# Computed interface requirements for a minibinder against a YadA-like protein of *Taylorella equigenitalis*

## Starting design and binding site

The target was a YadA-like family protein from *Taylorella equigenitalis*, and the sequence shown may be a single domain of it. The starting design was an 82-residue minibinder that set one strand and two helices against the target. Nothing described here was made or assayed in a laboratory: structures and binding outcomes alike are computed.

Target sequence: MKPGTKSNSAATVGQLEDAKREVRRDAFSGAAMAMAVANLPQSTTPGEKTVSIAAGVVEGRTGYAMGISSTSMSGKWKLRGSITGSDRGHIGGGIGAGYSWK

Starting binder sequence: DNVNVDGIDVKVRVEQDAKGNVLMGMTLTMQPGADPEKAIELMRERYREEVEANGITNPEFIRIMEELLDPAAPAIIAMANQ

Binder strand 3 lay alongside the target strand that includes V51, I53, A55 and V57. Backbone hydrogen bonds joined binder V22, M24, M26 and L28 to target V57, A55, I53 and V51, respectively. From the same binder strand, L23 reached M35 and N39 on a target helix, while T27 met P41, T50 and S52. Binder helix 2 covered the nonpolar part of the site: F61 sat against A55 and V57, M65 against I53 and A55, and L68 against I53, Y64 and M66. Farther along that helix, I76 met V51. At the edge, binder N21 bonded to the backbone of E59 and Q31 to E48.

Each mutant below was compared with the running best at that point.

## R13→K + L23→I

The first mutant combined R13→K on binder strand 2 with L23→I on strand 3. R13 had no lasting contact with the target, whereas L23 rested on target M35 and N39.

Following R13→K + L23→I, the target was predicted to be bound worse than by the running best, and neither replacement was kept. The new side chains could not be placed reliably. Both changes preserved the general character of the residue, charged or nonpolar, so the contacts did not explain the loss or assign it to either position.

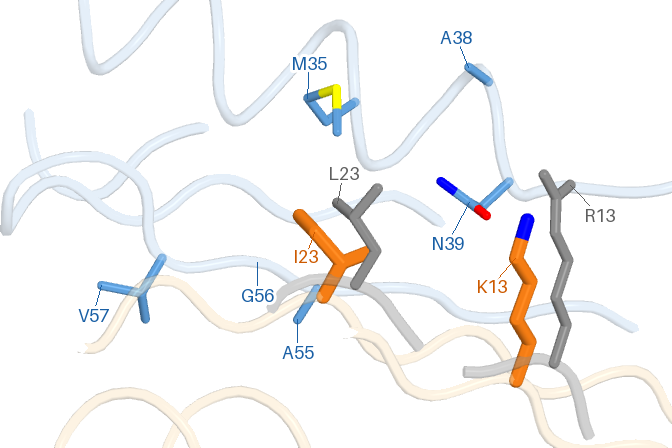
Binder replacements L23→I and R13→K near target M35, A38, N39, A55, G56 and V57, with old side chains gray, new ones orange and target residues blue. In every panel, a dashed line is a polar contact in that particular model; some don't hold up in repeat predictions, and the text doesn't count them.

## M26→L

The next mutant carried M26→L, in the middle of binder strand 3. M26 shared a backbone hydrogen bond with target I53 and laid its side chain against the same residue.

Binding-wise, the M26→L variant was predicted to be greatly improved, and L26 entered the running best. L26 kept both the backbone bond and the side-chain contact with I53. Leucine is nonpolar, like methionine, and so suited I53, but the unchanged contacts did not explain so large a gain.

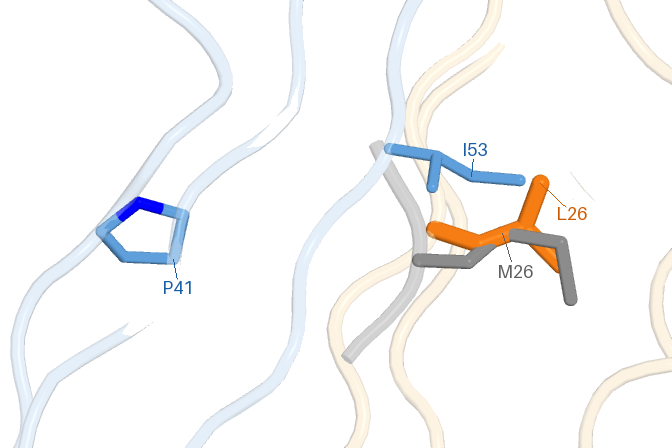
Binder replacement M26→L beside target P41 and I53.

## Q31→L + M65→E

This mutant paired Q31→L, in a binder loop, with M65→E, on helix 2. Q31 had been hydrogen-bonded to target E48; M65 had lain against I53 and A55.

The Q31→L + M65→E variant bound the target far worse, probably, by the computed comparison, and the running best stood. Neither new residue had a dependable position. A likely contributor was the negative charge of E65, poorly matched to nonpolar I53 and A55, although the loss could not be divided between the two sites.

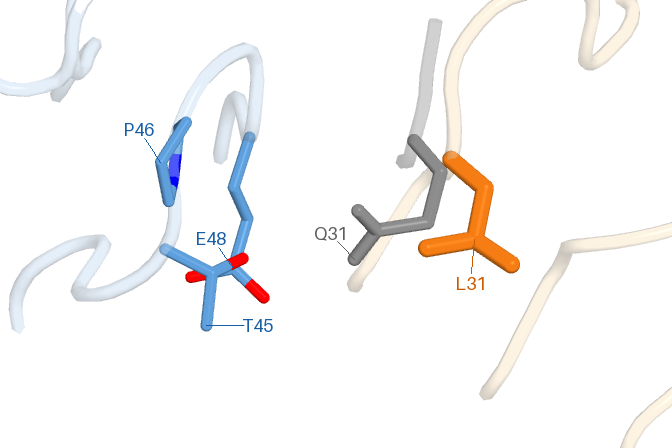
Binder replacement Q31→L, with the variant laid onto the earlier design's pose, near target T45, P46 and E48.

## L68→A

Here a single residue of binder helix 2 changed, L68→A. L68 had filled space against target I53 and Y64.

The complex formed by the target and the binder bearing L68→A was predicted to be much looser than with the running best, so L68 was retained. The model gave no trustworthy placement for A68. Alanine is much smaller than leucine, and lost nonpolar contact with I53 and Y64 was the probable reason.

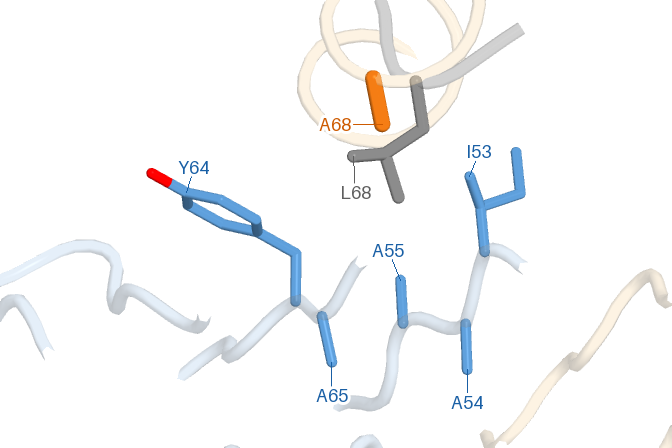
Binder replacement L68→A near target I53, A54, A55, Y64 and A65.

## F61→H

This mutant carried F61→H, also on binder helix 2. F61 had covered target A55 and V57.

Following F61→H, the target was predicted to be bound worse than by the running best, and F61 stayed. H61 still met V57 but no longer A55. Elsewhere, binder M43 lost its contact with I53, and I64 lost its contact with Y64. Histidine is more polar than phenylalanine, which probably made it a poorer partner for this nonpolar patch.

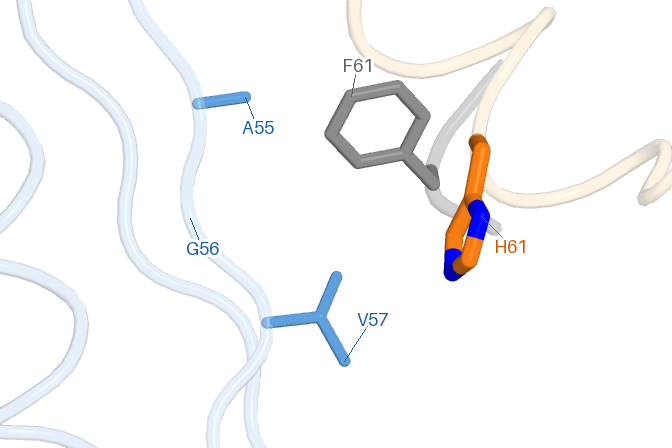
Binder replacement F61→H near target A55, G56 and V57.

## G25→A + E60→A + I64→T

Three replacements were made together: G25→A on binder strand 3, and E60→A and I64→T on helix 2. G25 had only grazed target N39, I53 and A54, E60 had no steady contact, and I64 had rested on T62 and Y64.

Binding-wise, the G25→A + E60→A + I64→T variant was predicted to be improved, and all three replacements were carried forward. A25 now lay against A54, A60 came lightly near T62, and T64 kept both of its predecessor's contacts. Binder M43 lost contact with I53. The small methyl group of A25 may have helped by meeting A54, but no replacement was tested alone.

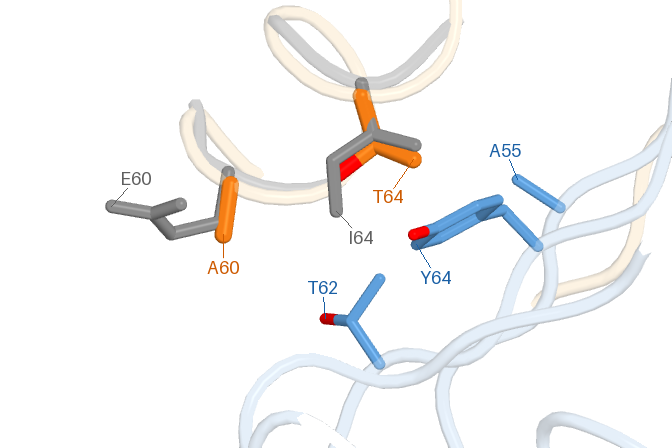
Binder replacements I64→T and E60→A near target A55, T62 and Y64.

## L23→G + F61→I + A72→G

This mutant joined L23→G on binder strand 3 to F61→I and A72→G on helix 2. L23 had touched target M35 and N39, F61 had touched A55 and V57, and A72 had brushed V51, I53 and M66.

The L23→G + F61→I + A72→G variant bound the target far worse, probably, in the model, and the running best was unchanged. I61 met A55, G56 and V57, but G23 made only slight contact with M35, A55 and G56, and G72 made none that lasted. Binder L26 and M65 lost contacts with I53 and A54, and P32 lost M73; new contacts from T64 to A55 and from L68 and M79 to M66 did not offset the decline. Glycine's lack of a side chain at position 23 may have contributed.

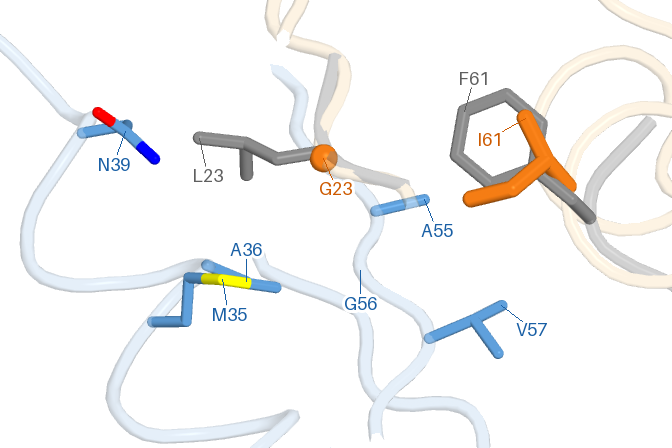
Binder replacements F61→I and L23→G near target M35, A36, N39, A55, G56 and V57.

## A25→M + Q31→N + F61→H

The next combination was A25→M on binder strand 3, Q31→N in the following loop and F61→H on helix 2. The old residues had met target A54, E48, and A55 with V57, respectively.

The complex formed by the target and the binder bearing A25→M + Q31→N + F61→H was predicted to be much looser than with the running best, and none of the three was adopted. No new side chain was positioned with confidence. Methionine is far larger than alanine and may have fitted poorly beside A54, but the individual effects remained unseparated.

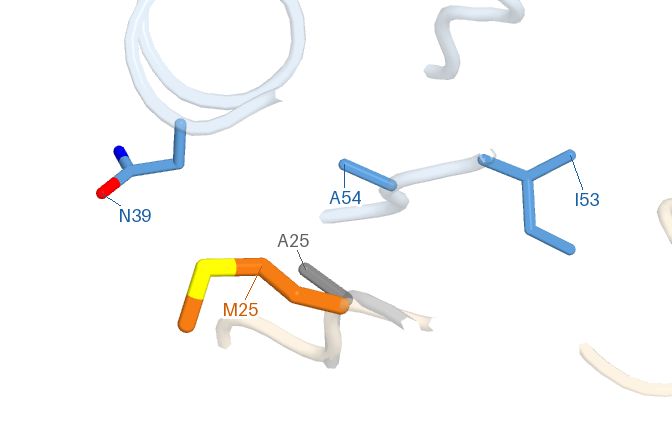
Binder replacement A25→M near target N39, I53 and A54.

## L26→N + Q82→I

This mutant placed L26→N on binder strand 3 and Q82→I at the chain's end. L26 had a backbone bond and side-chain contact with target I53; Q82 had only skimmed K49.

Following L26→N + Q82→I, the target was predicted to be bound far worse than by the running best, which was kept. Neither residue's new contacts could be read reliably. Polar asparagine was probably less suited than leucine to nonpolar I53, though Q82→I may also have contributed.

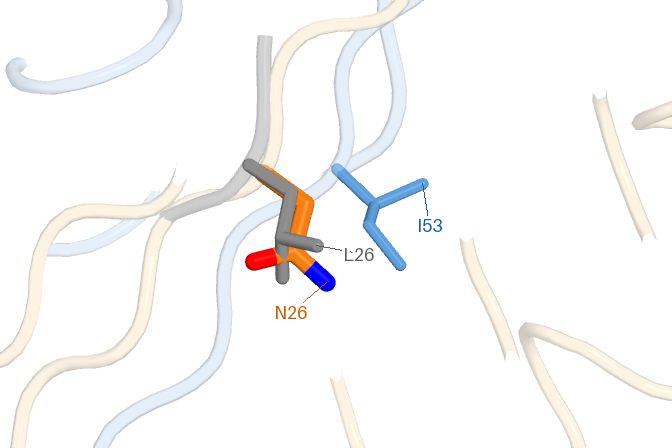
Binder replacement L26→N beside target I53.

## L28→F

A single replacement, L28→F, was made on binder strand 3. L28 had been tied to target V51 by a backbone hydrogen bond.

Binding-wise, the L28→F variant was predicted to be impaired, and L28 was retained. F28 kept the V51 bond, and neighboring binder T29 gained contact with T50. The listed contacts therefore did not account for the loss; the greater bulk of phenylalanine may have been harder to accommodate.

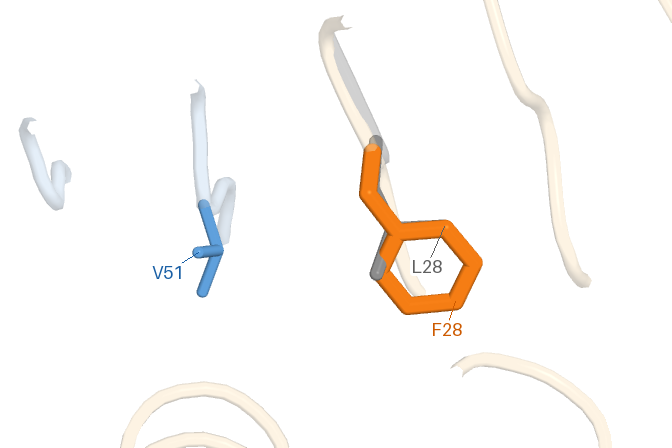
Binder replacement L28→F beside target V51.

## K19→R + F61→L

This pair comprised K19→R, in the loop before binder strand 3, and F61→L, on helix 2. K19 had formed a salt bridge with target E59, and F61 had covered A55 and V57.

The K19→R + F61→L variant bound the target better, probably, according to the model, and both replacements joined the running best. R19 preserved the salt bridge, and L61 preserved both nonpolar contacts. Binder M43 regained I53, T64 reached A55 and Q82 met K49, while the side chain of L26 lost its contact with I53. Leucine's smaller nonpolar side chain may have suited the patch, but the gain belonged to the pair.

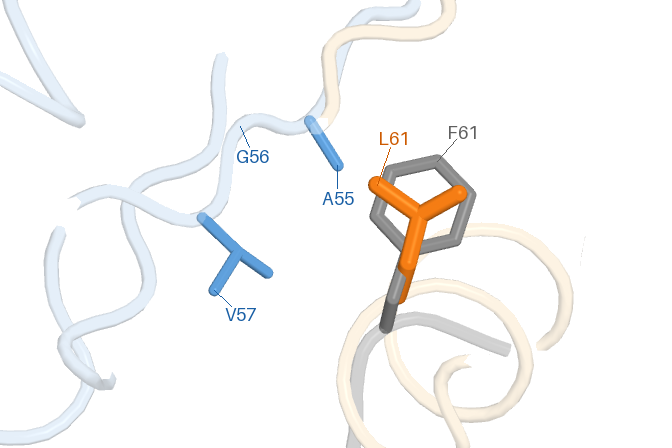
Binder replacement F61→L near target A55, G56 and V57.

## G20→W + A25→G + L28→F

Three changes fell on binder strand 3: G20→W, A25→G and L28→F. G20 had grazed target V57, A25 had lain against A54, and L28 had shared its backbone bond with V51.

The complex formed by the target and the binder bearing G20→W + A25→G + L28→F was predicted to be much looser than with the running best, and all three were dropped. None of the new residues had a reliable pose. L28→F had already been predicted to weaken an earlier running best by itself, so its bulk may have contributed here, without explaining the full loss.

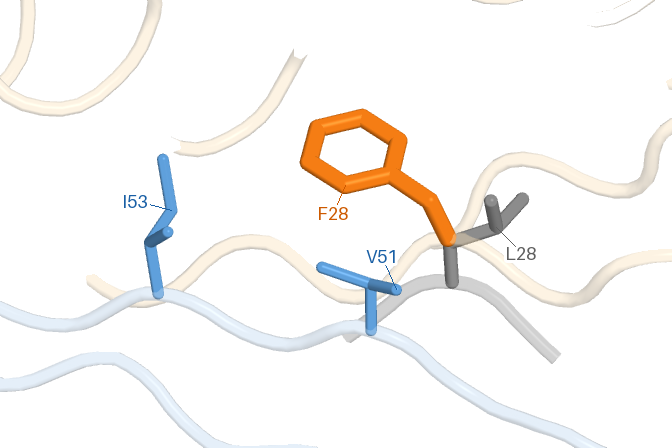
Binder replacement L28→F near target V51 and I53.

## Q82→N

This mutant changed only the last binder residue, Q82→N. Q82 had rested against target K49.

Following Q82→N, the target was predicted to be bound as well as by the running best, and Q82 was kept. The backbones of N82 and binder M79 each gained a hydrogen bond to K49, in place of the Q82 side-chain contact. Glutamine and asparagine are both polar and uncharged, which may be why the exchange was tolerated.

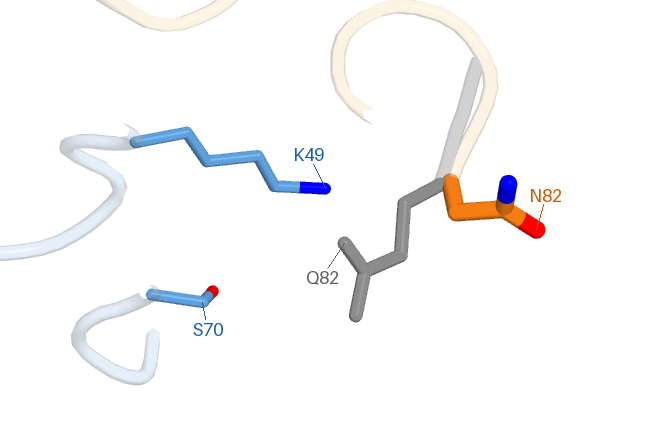
Binder replacement Q82→N near target K49 and S70.

## A72→L

A single replacement, A72→L, was made on binder helix 2. A72 had made only faint contact with target V51, I53 and M66.

Binding-wise, the A72→L variant was predicted to be impaired, so A72 remained. L72 made fuller contact with V51 and I53, and binder L68 gained M66, but P71 lost M66 and Q82 lost K49. The larger side chain may have disturbed neighboring contacts despite making its own.

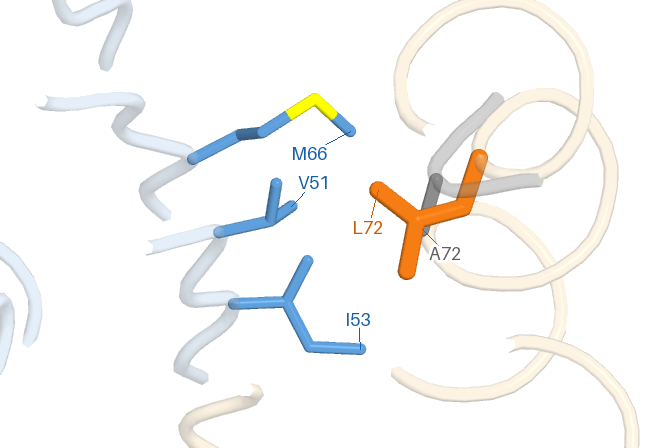
Binder replacement A72→L near target V51, I53 and M66.

## R13→K + M65→K + L69→I

This mutant combined R13→K on binder strand 2 with M65→K and L69→I on helix 2. In the running best, R13 was hydrogen-bonded to target N39 and lay against it, M65 met I53, A54 and A55, and L69 met I53.

The R13→K + M65→K + L69→I variant bound the target far worse, probably, as computed, and the running best was kept. K13 retained only the hydrogen bond, I69 still met I53, and K65 had no steady contact. Binder L23, T27 and Q31 lost contacts with M35, S52 and E48, while L26 and A60 gained contacts with I53 and T62. The charge of K65 was a likely liability in its nonpolar surroundings, but it was not tested alone.

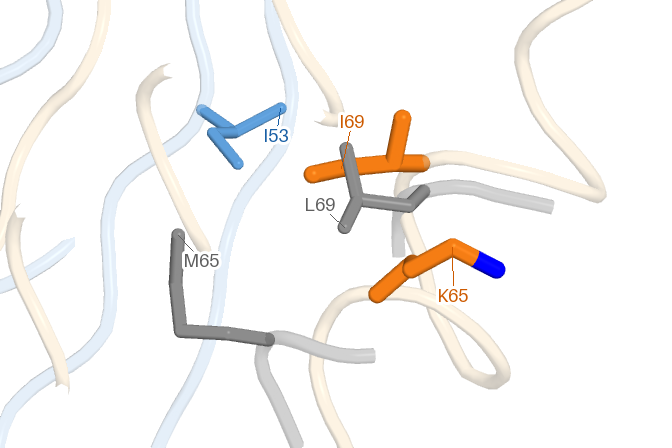
Binder replacements M65→K and L69→I beside target I53, with the old binder laid onto the new pose.

## Q31→R + I76→R + Q82→K

The next mutant carried Q31→R and Q82→K in binder loops and I76→R on helix 2. Q31 had been hydrogen-bonded to target E48, I76 had met V51 and Q82 had met K49.

The complex formed by the target and the binder bearing Q31→R + I76→R + Q82→K was predicted to be much looser than with the running best, and no replacement was carried forward. R31 only skimmed G47 and E48, while R76 and K82 had no lasting contacts. Binder L68 gained M66, but M43, M65 and P71 lost I53, A54 and M66. Charged R76 was probably a poor substitute for isoleucine near V51; the three effects were not isolated.

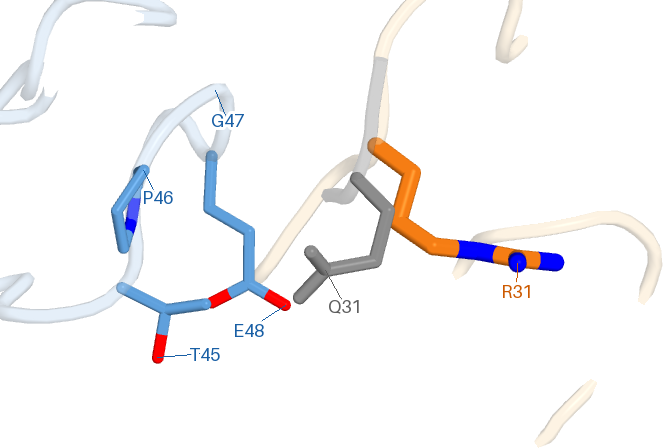
Binder replacement Q31→R near target T45, P46, G47 and E48.

## R13→A + L26→E + L61→F

This mutant joined R13→A on binder strand 2, L26→E on strand 3 and L61→F on helix 2. R13 had held target N39, L26 had a backbone bond to I53, and L61 had covered A55 and V57.

Following R13→A + L26→E + L61→F, the target was predicted to be bound far worse than by the running best, which was retained. A13 lost N39. E26 kept the backbone bond and touched I53, and F61 met A55, G56 and V57. Binder Q31 lost E48, and P32 lost G47 and M73. A negative charge against nonpolar I53 was probably unfavorable, even with contact maintained, but the loss belonged to the combination.

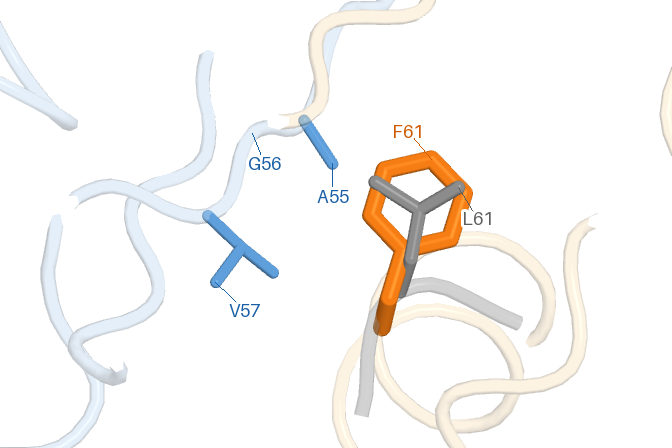
Binder replacement L61→F near target A55, G56 and V57.

## Final design

The overall best was the K19→R + F61→L mutant, which also carried M26→L, G25→A, E60→A and I64→T. It was predicted to bind far better than the starting design.

Final binder sequence: DNVNVDGIDVKVRVEQDARGNVLMALTLTMQPGADPEKAIELMRERYREEVEANGITNPALIRTMEELLDPAAPAIIAMANQ

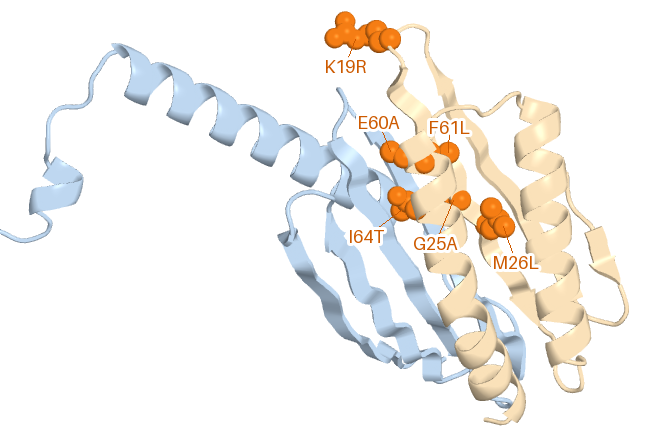
The whole final complex, with the target pale blue, the binder pale orange and the side chains that differ from the start shown as orange spheres.

## What this target wants from a binder

The predictions favor a nonpolar binder core over target I53, A55 and V57, extending to Y64. Leucine at position 68 had the clearest support, since L68→A alone brought a large predicted loss. Leucine at 26 was likewise favored over methionine in a single replacement; asparagine and glutamate there appeared only in much weaker combinations. At 65, the predictions favor keeping methionine and avoiding charge, although glutamate and lysine were each tested alongside other changes.

Size mattered as well as polarity. Leucine was favored over phenylalanine at 28, and alanine over leucine at 72, both in single replacements. At 61, histidine alone was unfavorable; leucine was favored, but only as part of a pair. Alanine at 25 was also supported only in combination. Extra contact did not guarantee a better prediction, as A72→L showed.

Around this core, polar and charged residues had narrower roles. Arginine or lysine at 19 could pair with E59, and arginine at 13 could hold N39. Glutamine at 31 could bond to E48, but its replacements were never isolated. Position 82 tolerated glutamine or asparagine near K49. Overall, the predictions favor retaining the strand pairing and the fitted nonpolar helix, while avoiding charge against I53 and unneeded bulk at 28 and 72.